# Mutating a nanobody against a nickel superoxide dismutase maturation protease

The target was the nickel-type superoxide dismutase maturation protease from Candidatus Saccharibacteria bacterium.

Target sequence: MKKMLYIRRVVGKSMWPILDPEQVVLVMRKRRYREEDVVVILHDGKEKIKRIREEHRGRFDMRGDNPARSTDSRHFGLIEKSDIIGKVIWPRV

Starting nanobody, numbered sequentially: EVQLVESGGGLVQTGDSLRLSCAASGSISNFVLLAWFRQAPGKQRELVARVFSDGTITYADFAKVRFTISRDTAKQTVYLQMSSLRPEDTAVYYCAVFVSGRLYWGQGTQVTVSS

In silico complex, binder last:
């Protein structure tokens, strides 16, 4: 049974200054994700926090808010919805 | 496009106060973050203060007591009130806005605090 609500700690500076390293966030699984949502994704066996820049035919272009410190879709391409763990619902970002 | 113009910098003495202003052109009504940063010679740019869309304000440790961020929504203007200025506050101060998935920067205003 998959959880719908998760607590996560931010690792690294890819979302700085919007989210601080080690900041706690509340994550909720959604049926749909929209442009500008901050989401946790599973990529290369690791969880990552990114902002959805746009959707392309059911796949998502992921970007860190701090481009200089972010490895994201500019490097690894689009992400499937099934690889999105959930949306950051707190703090409001 | 959003453009930011900082003003209010200058040369002041230790202990003085100074108010920085940042005027935004273009709409920032949907901002995620409004912030002040600074960069001293030879150092990395560092966060001073930020305000989130929900009104939450946070400060860097060095700024908590002496600096106040505020805004005038009608004028689309962000302020940084600085008091008890010290020589180590000498830096170029930058206004920043995160809106529509992008972080926009002003050109900066120089603050120089003499002994």
């Amino acid at each position: 049974m998959k959880k719908m609500l998760y607590i996560r700690r931010v690792v690294g500076k890819s979302m700085w200054p919007i989210l601080d390293p080690e900041q706690v966030v509340l994550v909720m699984r959604k049926r749909r994700y929209r442009e500008e949502d901050v989401v946790v994704i599973l990529h290369d066996g690791k969880e990552k926090i990114k902002r959805i820049r746009e959707e392309h035919r059911g796949r998502f272009d992921m970007r860190g808010d701090n481009p200089a410190r972010s490895t994201d879709s500019r490097h690894f391409g689009l992400i499937e919805k099934s690889d999105i763990i959930g949306k950051v619902i707190w703090p409001r970002v | 496009e959003v453009q930011l113009v900082e003003s209010g910098g200058g040369l002041v003495q230790t202990g003085d106060s100074l108010r920085l202003s940042c005027a935004a052109s273009g709409s920032i009504s949907n901002f995620v973050l409004l912030a002040w940063f600074r960069q001293a010679p030879g150092k990395q740019r560092e966060l001073v203060a930020r305000v989130f869309s929900d009104g939450t304000i946070t400060y860097a440790d060095f700024a908590k007591v002496r600096f106040t961020i505020s805004r005038d929504t009608a004028k689309q203007t962000v302020y940084l009130q600085m008091s008890s200025l010290r020589p180590e506050d000498t830096a170029v101060y930058y206004c920043a806005v995160f809106v529509s998935g992008r972080l926009y920067w002003g050109q900066g205003t120089q603050v120089t605090v003499s002994s």

All structures and binding outcomes here were computed, not measured in experiments.

## CDR1 and the target's P17–I18 loop

Step 1 tried V32A+L33W in CDR1, and the modelled interface deteriorated sharply. In the starting binder, V32 lay against target I18 and V93, and L33 against target P17 and I18. The variant could not be placed reliably, so the start remained the incumbent. Alanine may have left a gap in this nonpolar patch, or tryptophan may have crowded it.

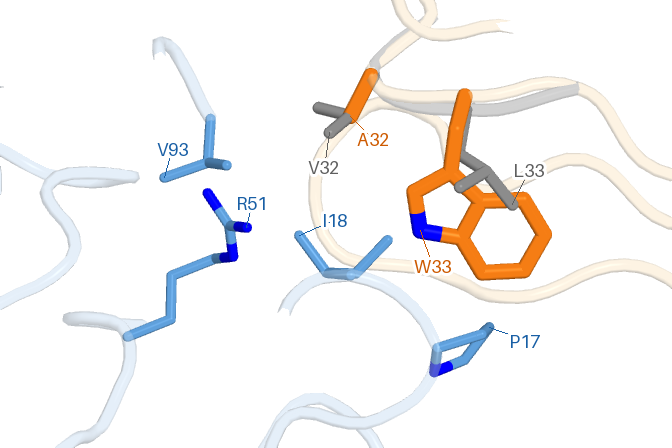
V32A+L33W on the earlier pose near target P17, I18 and V93, with old side chains gray, new ones orange and target residues blue. In every panel, a dashed line is a polar contact in that particular model; the discussion ignores those that don't recur across predictions.

Step 2, L33Y+S100T+G101A, was predicted to be very harmful. Binder S100 and G101 in CDR3 had only grazed target E36, whereas L33 had covered target P17 and I18. That makes the larger, more polar tyrosine a reasonable suspect, although no dependable pose emerged to test the idea.

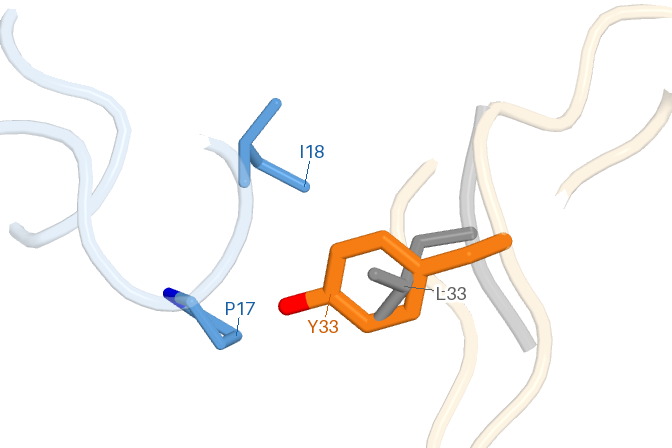
L33Y overlaid on the earlier pose beside target P17 and I18.

With L33Y+R50K+F52V in step 3, the modelled interface deteriorated badly. The binder's framework R50 had formed a salt bridge with target D20 and a hydrogen bond to the target's P17 backbone, while F52 in CDR2 rested on target I18. Lysine kept the charge, but reshaping both hydrophobic side chains alongside it may explain why the pose became uncertain.

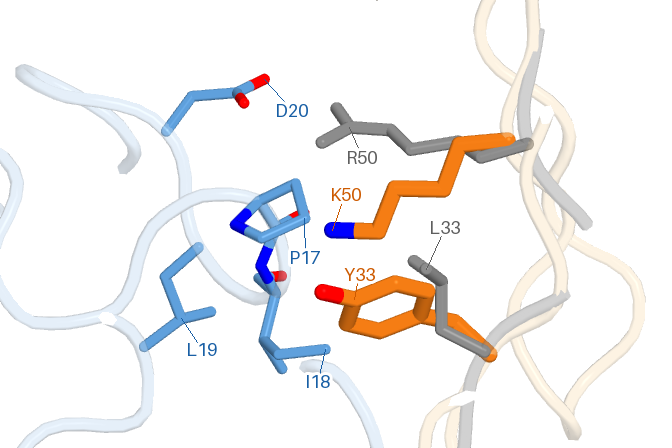
R50K and L33Y on the earlier pose, with target P17, I18 and D20.

Step 4, L33F+R50K+G101R, was predicted to be harmless but no better, so the incumbent stayed. In a shifted pose, binder K50 kept the salt bridge to target D20 and hydrogen bonded to the backbone of target P17 and I18. Binder F33 touched target I18 but not P17, and R101 leaned on target E36. New contacts with target W90, P91 and R92 may have offset losses at target I18, V93 and D65. Lysine could evidently stand in for arginine in this setting.

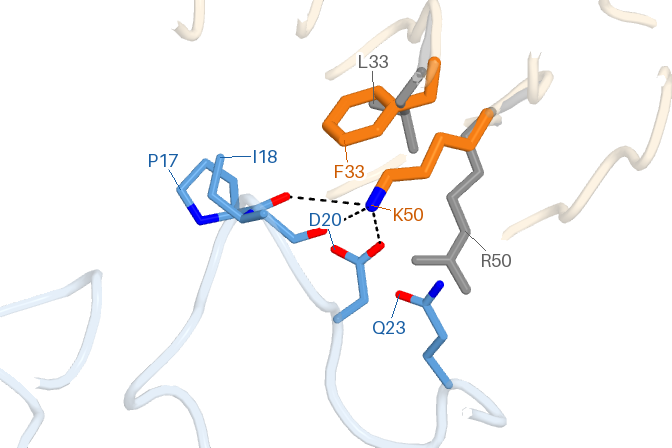
R50K and L33F near target P17, I18, D20 and Q23, with the old binder laid onto the new pose.

## Around CDR3 position 98

Step 5 combined L33V+F98V+G101A, and the prediction was strongly harmful. The binder's F98 ring had spanned target I18, R51 and D65. Valines at 33 and 98 preserved hydrophobicity but gave up reach, and the variant found no convincing pose, perhaps because too much of target I18 was left uncovered.

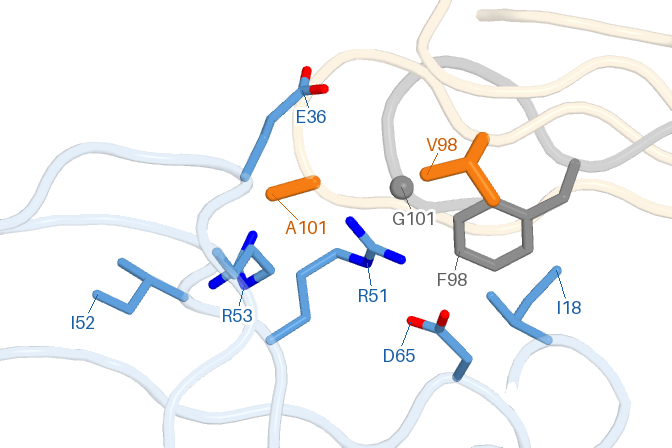
F98V and G101A with target I18, E36, R51 and D65.

The modelled interface deteriorated severely under step 6, L33F+F52L+F98L. Each of the original residues had touched target I18, and their replacements gave no trustworthy placement. Since F33 had been tolerated in step 4, losing the flat aromatic faces at binder positions 52 and 98 seems the likelier cause.

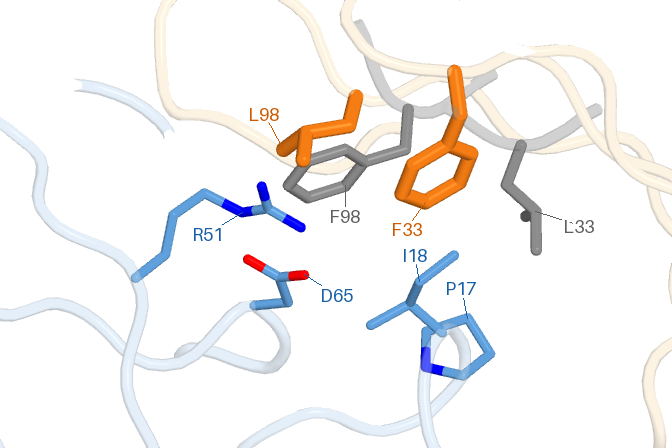
F98L and L33F among target P17, I18, R51 and D65.

R50T+F98N, in step 7, was predicted to do substantial harm. Threonine is short and neutral, so it could not reproduce the salt bridge to target D20. Asparagine put a small polar amide where a ring had met target I18. Either change could account for the unresolved pose.

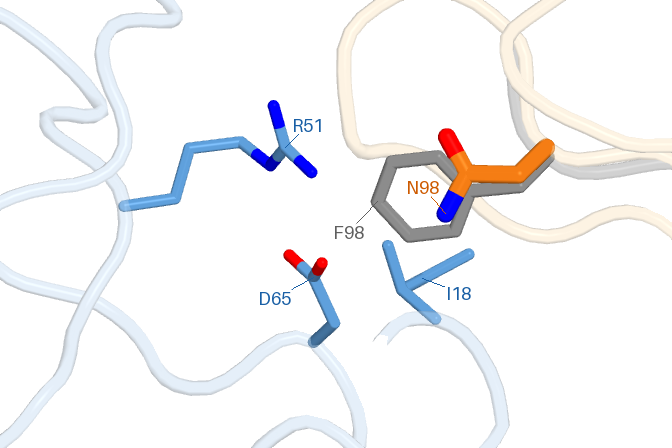
F98N superimposed on the earlier pose near target I18, R51 and D65.

Step 8 introduced D54A+F98Y+G101V, and the modelled interface deteriorated steeply. Binder D54 and G101 had merely brushed target R92 and E36, respectively, and tyrosine retained the ring at 98, yet no reliable complex resulted. The added hydroxyl may have fitted poorly near target D65, or valine may have restricted CDR3. The contacts do not settle it.

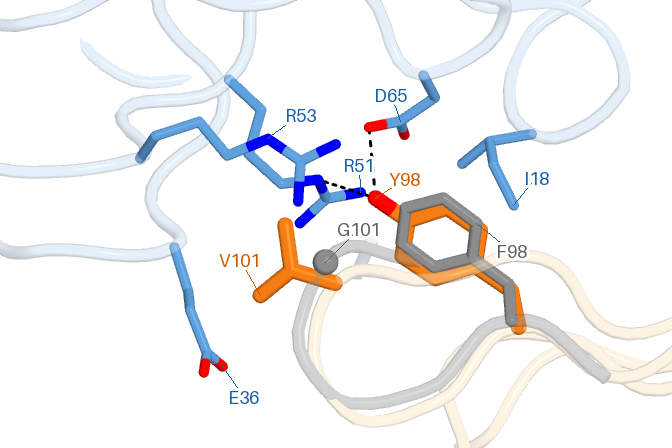
F98Y and G101V alongside target I18, E36, R51 and D65.

For step 9, L33Q+F52V+F98M, the predicted effect was very harmful. Glutamine brought polarity to the position facing target P17 and I18, while valine and methionine removed the rings that had also met target I18. With the binding geometry undetermined, a loss of fitted nonpolar surface is only a plausible reading.

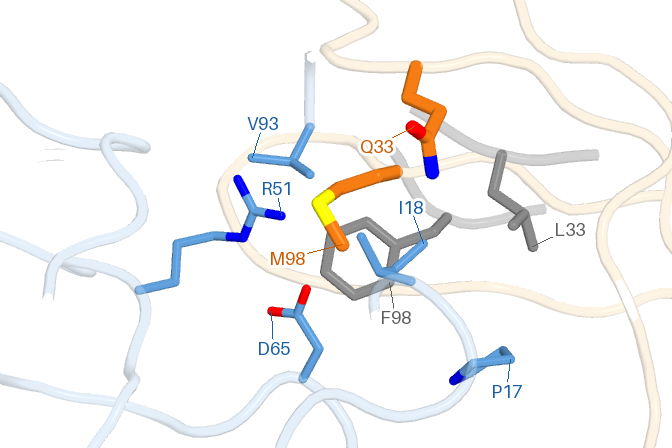
F98M and L33Q near target P17, I18, R51 and D65.

In step 10, V32I+F98I+G101P made the modelled interface deteriorate greatly, and no clear pose survived. Binder position 32, next to target I18 and V93, grew by just one carbon. The other mutations were more drastic: branched isoleucine may not have reached target R51 and D65 as F98 had, and proline may have bent CDR3 differently.

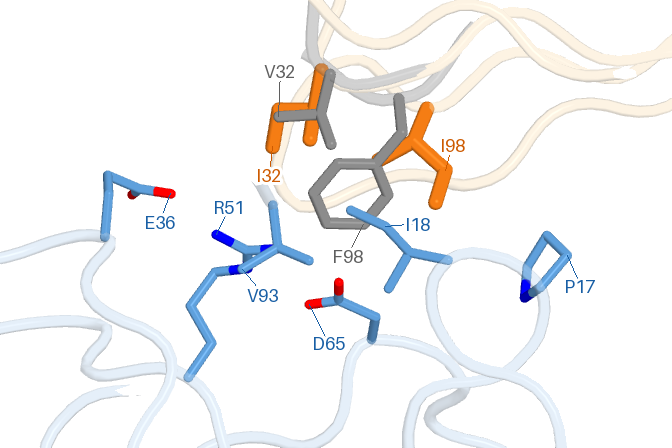
F98I and V32I with target I18, R51, D65 and V93.

## CDR2 and the edges of the site

Step 11 tried V32I+F52Y, and the modelled interface improved, making this the incumbent. Binder Y52 kept the old ring's contact with target I18, extended to target P91 and V93, and hydrogen bonded to target Q23 and the I18 backbone. Binder I32 retained target V93 but eased away from I18.

Binder R50, D54 and T56 also gained hydrogen bonds, respectively to target Q23, the R92 backbone and W90. Tyrosine's hydroxyl offers an appealing explanation, since it adds polar bonding while preserving the ring, but neither mutation was tested alone.

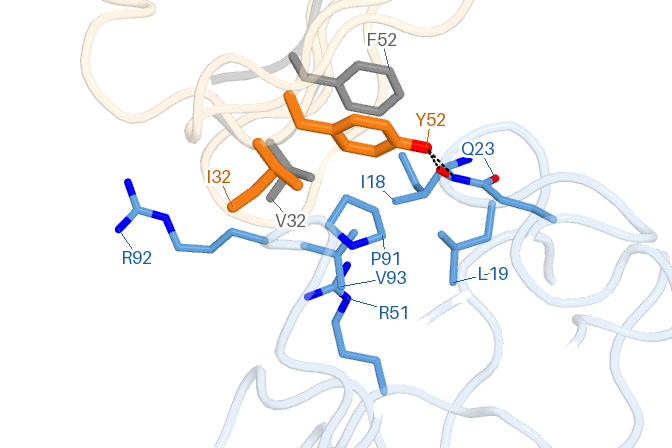
F52Y and V32I beside target I18, Q23, P91 and V93.

Against that incumbent, step 12's L33R+R50H was predicted to be highly harmful. Arginine placed a charge where leucine had met the nonpolar target I18. Histidine, shorter and mostly neutral, probably could not maintain binder R50's links to target P17, D20 and Q23. The variant had no well-defined placement and was dropped.

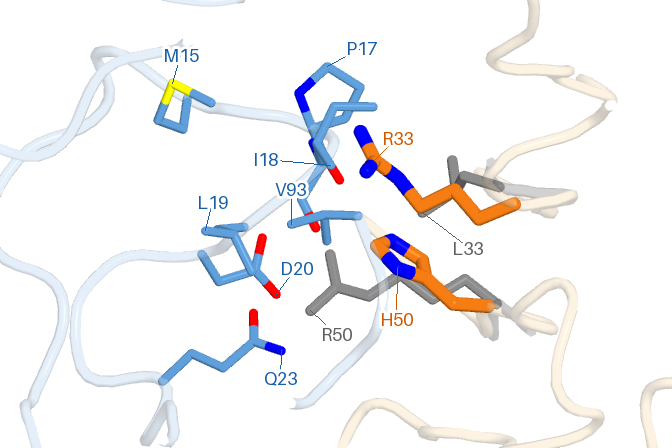
L33R+R50H on the earlier pose, with target P17, I18, D20 and Q23.

With D54T+G101F+L103M in step 13, the modelled interface improved, and all three mutations were carried forward. Binder G101 had lacked a lasting contact, whereas F101 lay across target E36, R51, I52 and R53 in a shifted pose. This strand surface is rich in charge, but its long side chains offer carbon stems and flat guanidinium groups that can suit an aromatic ring.

Binder M103 touched target P17 as leucine had, and L33 regained that proline. Meanwhile, T54 lost the hydrogen bond to the target's R92 backbone, the bonds to target Q23 disappeared, and binder I32 loosened from target V93. The new ring plausibly outweighed these losses, though its contribution was not isolated.

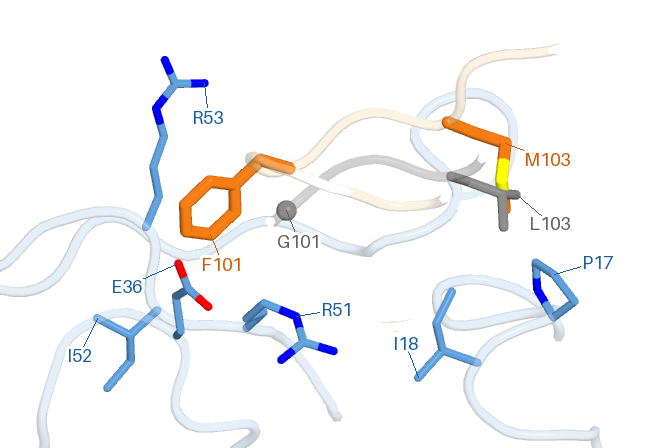
G101F and L103M with target P17, E36, R51, I52 and R53.

## CDR3 and the target's strands

Step 14, I32R+R50Y+F98I, was predicted to be severely harmful and yielded no credible pose. Binder I32 had made only light contacts, including one with target R51, which an incoming arginine might repel. Tyrosine removed the charge paired with target D20, and isoleucine replaced the ring against target I18 and D65.

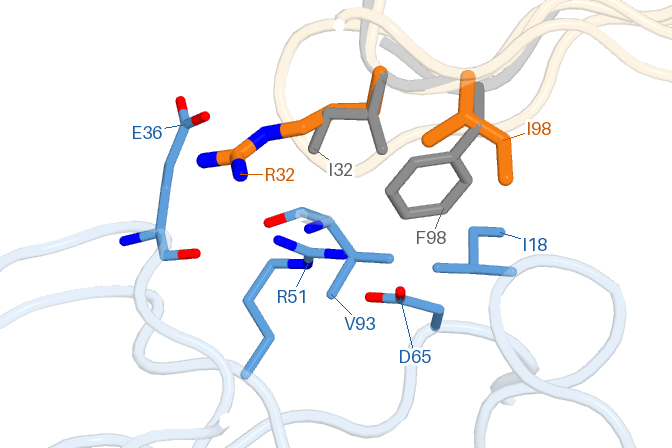
F98I and I32R mapped onto the earlier pose near target I18, E36, R51 and D65.

The modelled interface deteriorated heavily with R50T+F98R+F101Y in step 15. The binder lost its positive partner for target D20 and acquired a charge at the position facing target I18. Tyrosine at 101 was the mildest change, but with those companions and no settled pose, its fit on the target's strands could not be judged.

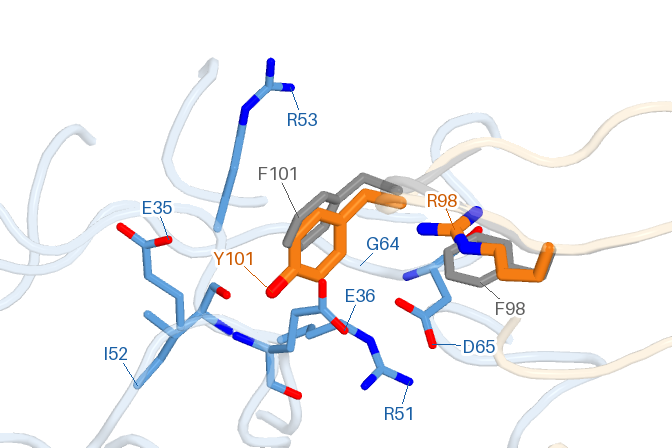
F101Y and F98R on the earlier pose beside target E36, R51, R53 and D65.

Step 16 paired F98V+F101W, a combination predicted to be very harmful. The complex could not be modelled with confidence. Valine may have fallen short of target I18 and D65, or tryptophan may have been too broad for the patch around target I52. A larger ring at 101 did not rescue the smaller residue at 98.

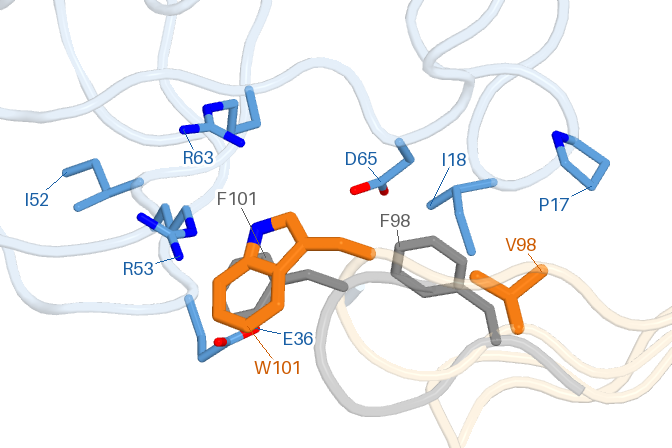
F101W and F98V among target I18, E36, I52, R53 and D65.

After L34S+V99P+R102G in step 17, the modelled interface deteriorated markedly. None of these binder positions consistently touched the target, before or after. Elsewhere, binder Y52 lost target V93 and M103 lost target P17, while F98, S100 and F101 picked up target P17, E36 and R63, respectively. The damage was presumably indirect: serine could weaken the nanobody's internal packing, and proline and glycine could alter the shape of CDR3.

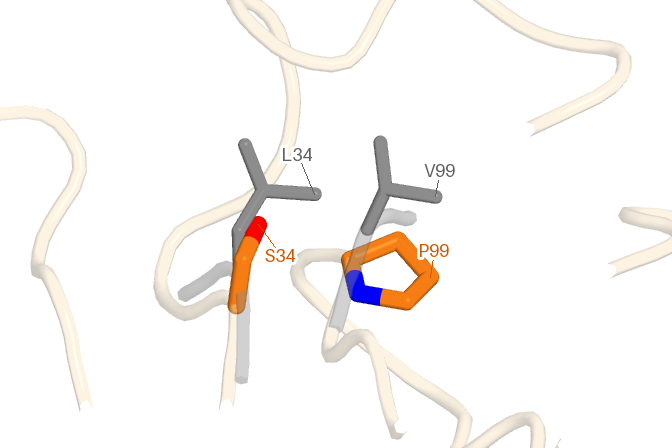
L34S and V99P, with no target residue close enough to be drawn.

## Position 52 and the target's loops

Step 18, Y52M+F101N+M103Y, was predicted to be strongly harmful. The pose shifted, and binder M52 only skimmed target P17 and I18, without tyrosine's backbone hydrogen bond. N101 touched target E36 and hydrogen bonded to target R51 but gave up the target's I52 and R53.

Binder Y103 reached target P67 and bonded to the D65 backbone instead of touching P17, which framework F37 also lost. CDR1 gained contacts with target R92 and V93, but the new interactions apparently could not replace the lost aromatic packing.

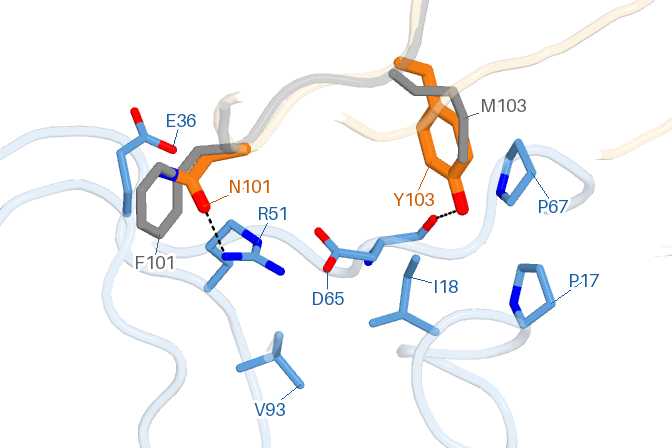
F101N and M103Y near target E36, R51, D65 and P67, with the old binder laid onto the new pose.

Step 19 brought L34I+Y52F+T54S, which was predicted to be helpful and became the incumbent. Binder F52 stayed against target I18, although it lost tyrosine's hydrogen bond and its contact with target V93. S54 settled against target R92, which threonine had only grazed. I34, like the leucine before it, made no persistent target contact and may have acted through internal packing. The contacts only partly explain the gain.

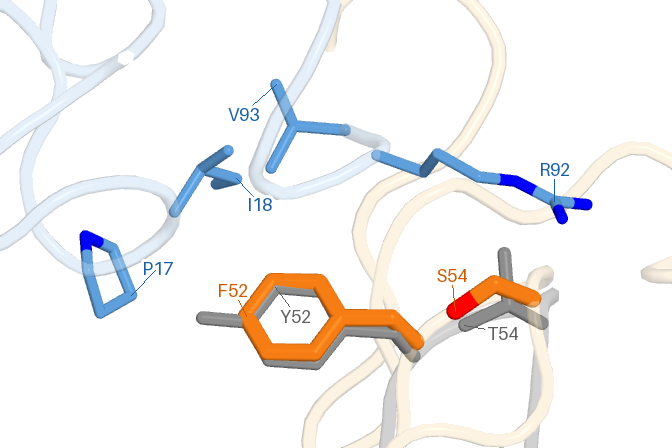
Y52F and T54S with target P17, I18, R92 and V93.

## The whole interface

The best design came from step 19 and carried V32I+L34I+D54S+G101F+L103M relative to the start. Its interface was modelled confidently and was greatly improved over the original.

Final sequence: EVQLVESGGGLVQTGDSLRLSCAASGSISNFILIAWFRQAPGKQRELVARVFSSGTITYADFAKVRFTISRDTAKQTVYLQMSSLRPEDTAVYYCAVFVSFRMYWGQGTQVTVSS

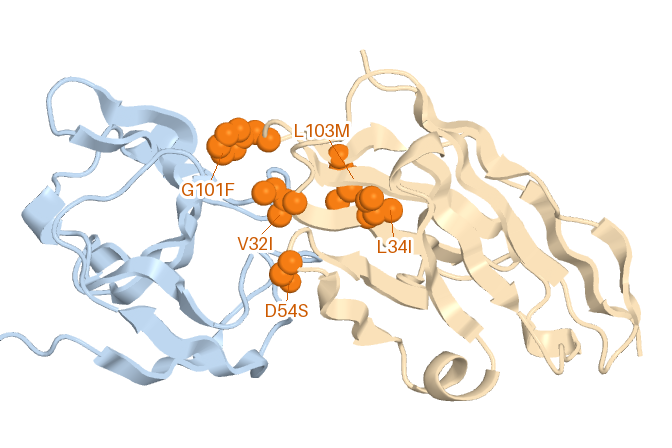
The final complex, with the target pale blue, the binder pale orange and side chains that differ from the start as orange spheres.

The predictions favored a hydrophobic enclosure around the target's W16, P17 and I18, supplied by binder I32, L33, F37, F52, F98 and M103. Beside it, they favored a long positive side chain at binder position 50 for target D20 and the P17 backbone: arginine, with lysine tolerated in one combination. Binder position 52 accepted phenylalanine or tyrosine, so the ring seemed to matter more than the hydroxyl. The best design also placed F101 across the target's strands, set a small S54 against target R92, and kept position 34 hydrophobic.

The predictions argued against replacing binder F98, removing the charge at 50 or the ring at 52, putting polar or very large residues at 33, and introducing proline into CDR3. Every variant with such a mutation fared much worse, although each carried other mutations too, so these are patterns across combinations and not proven effects of single residues.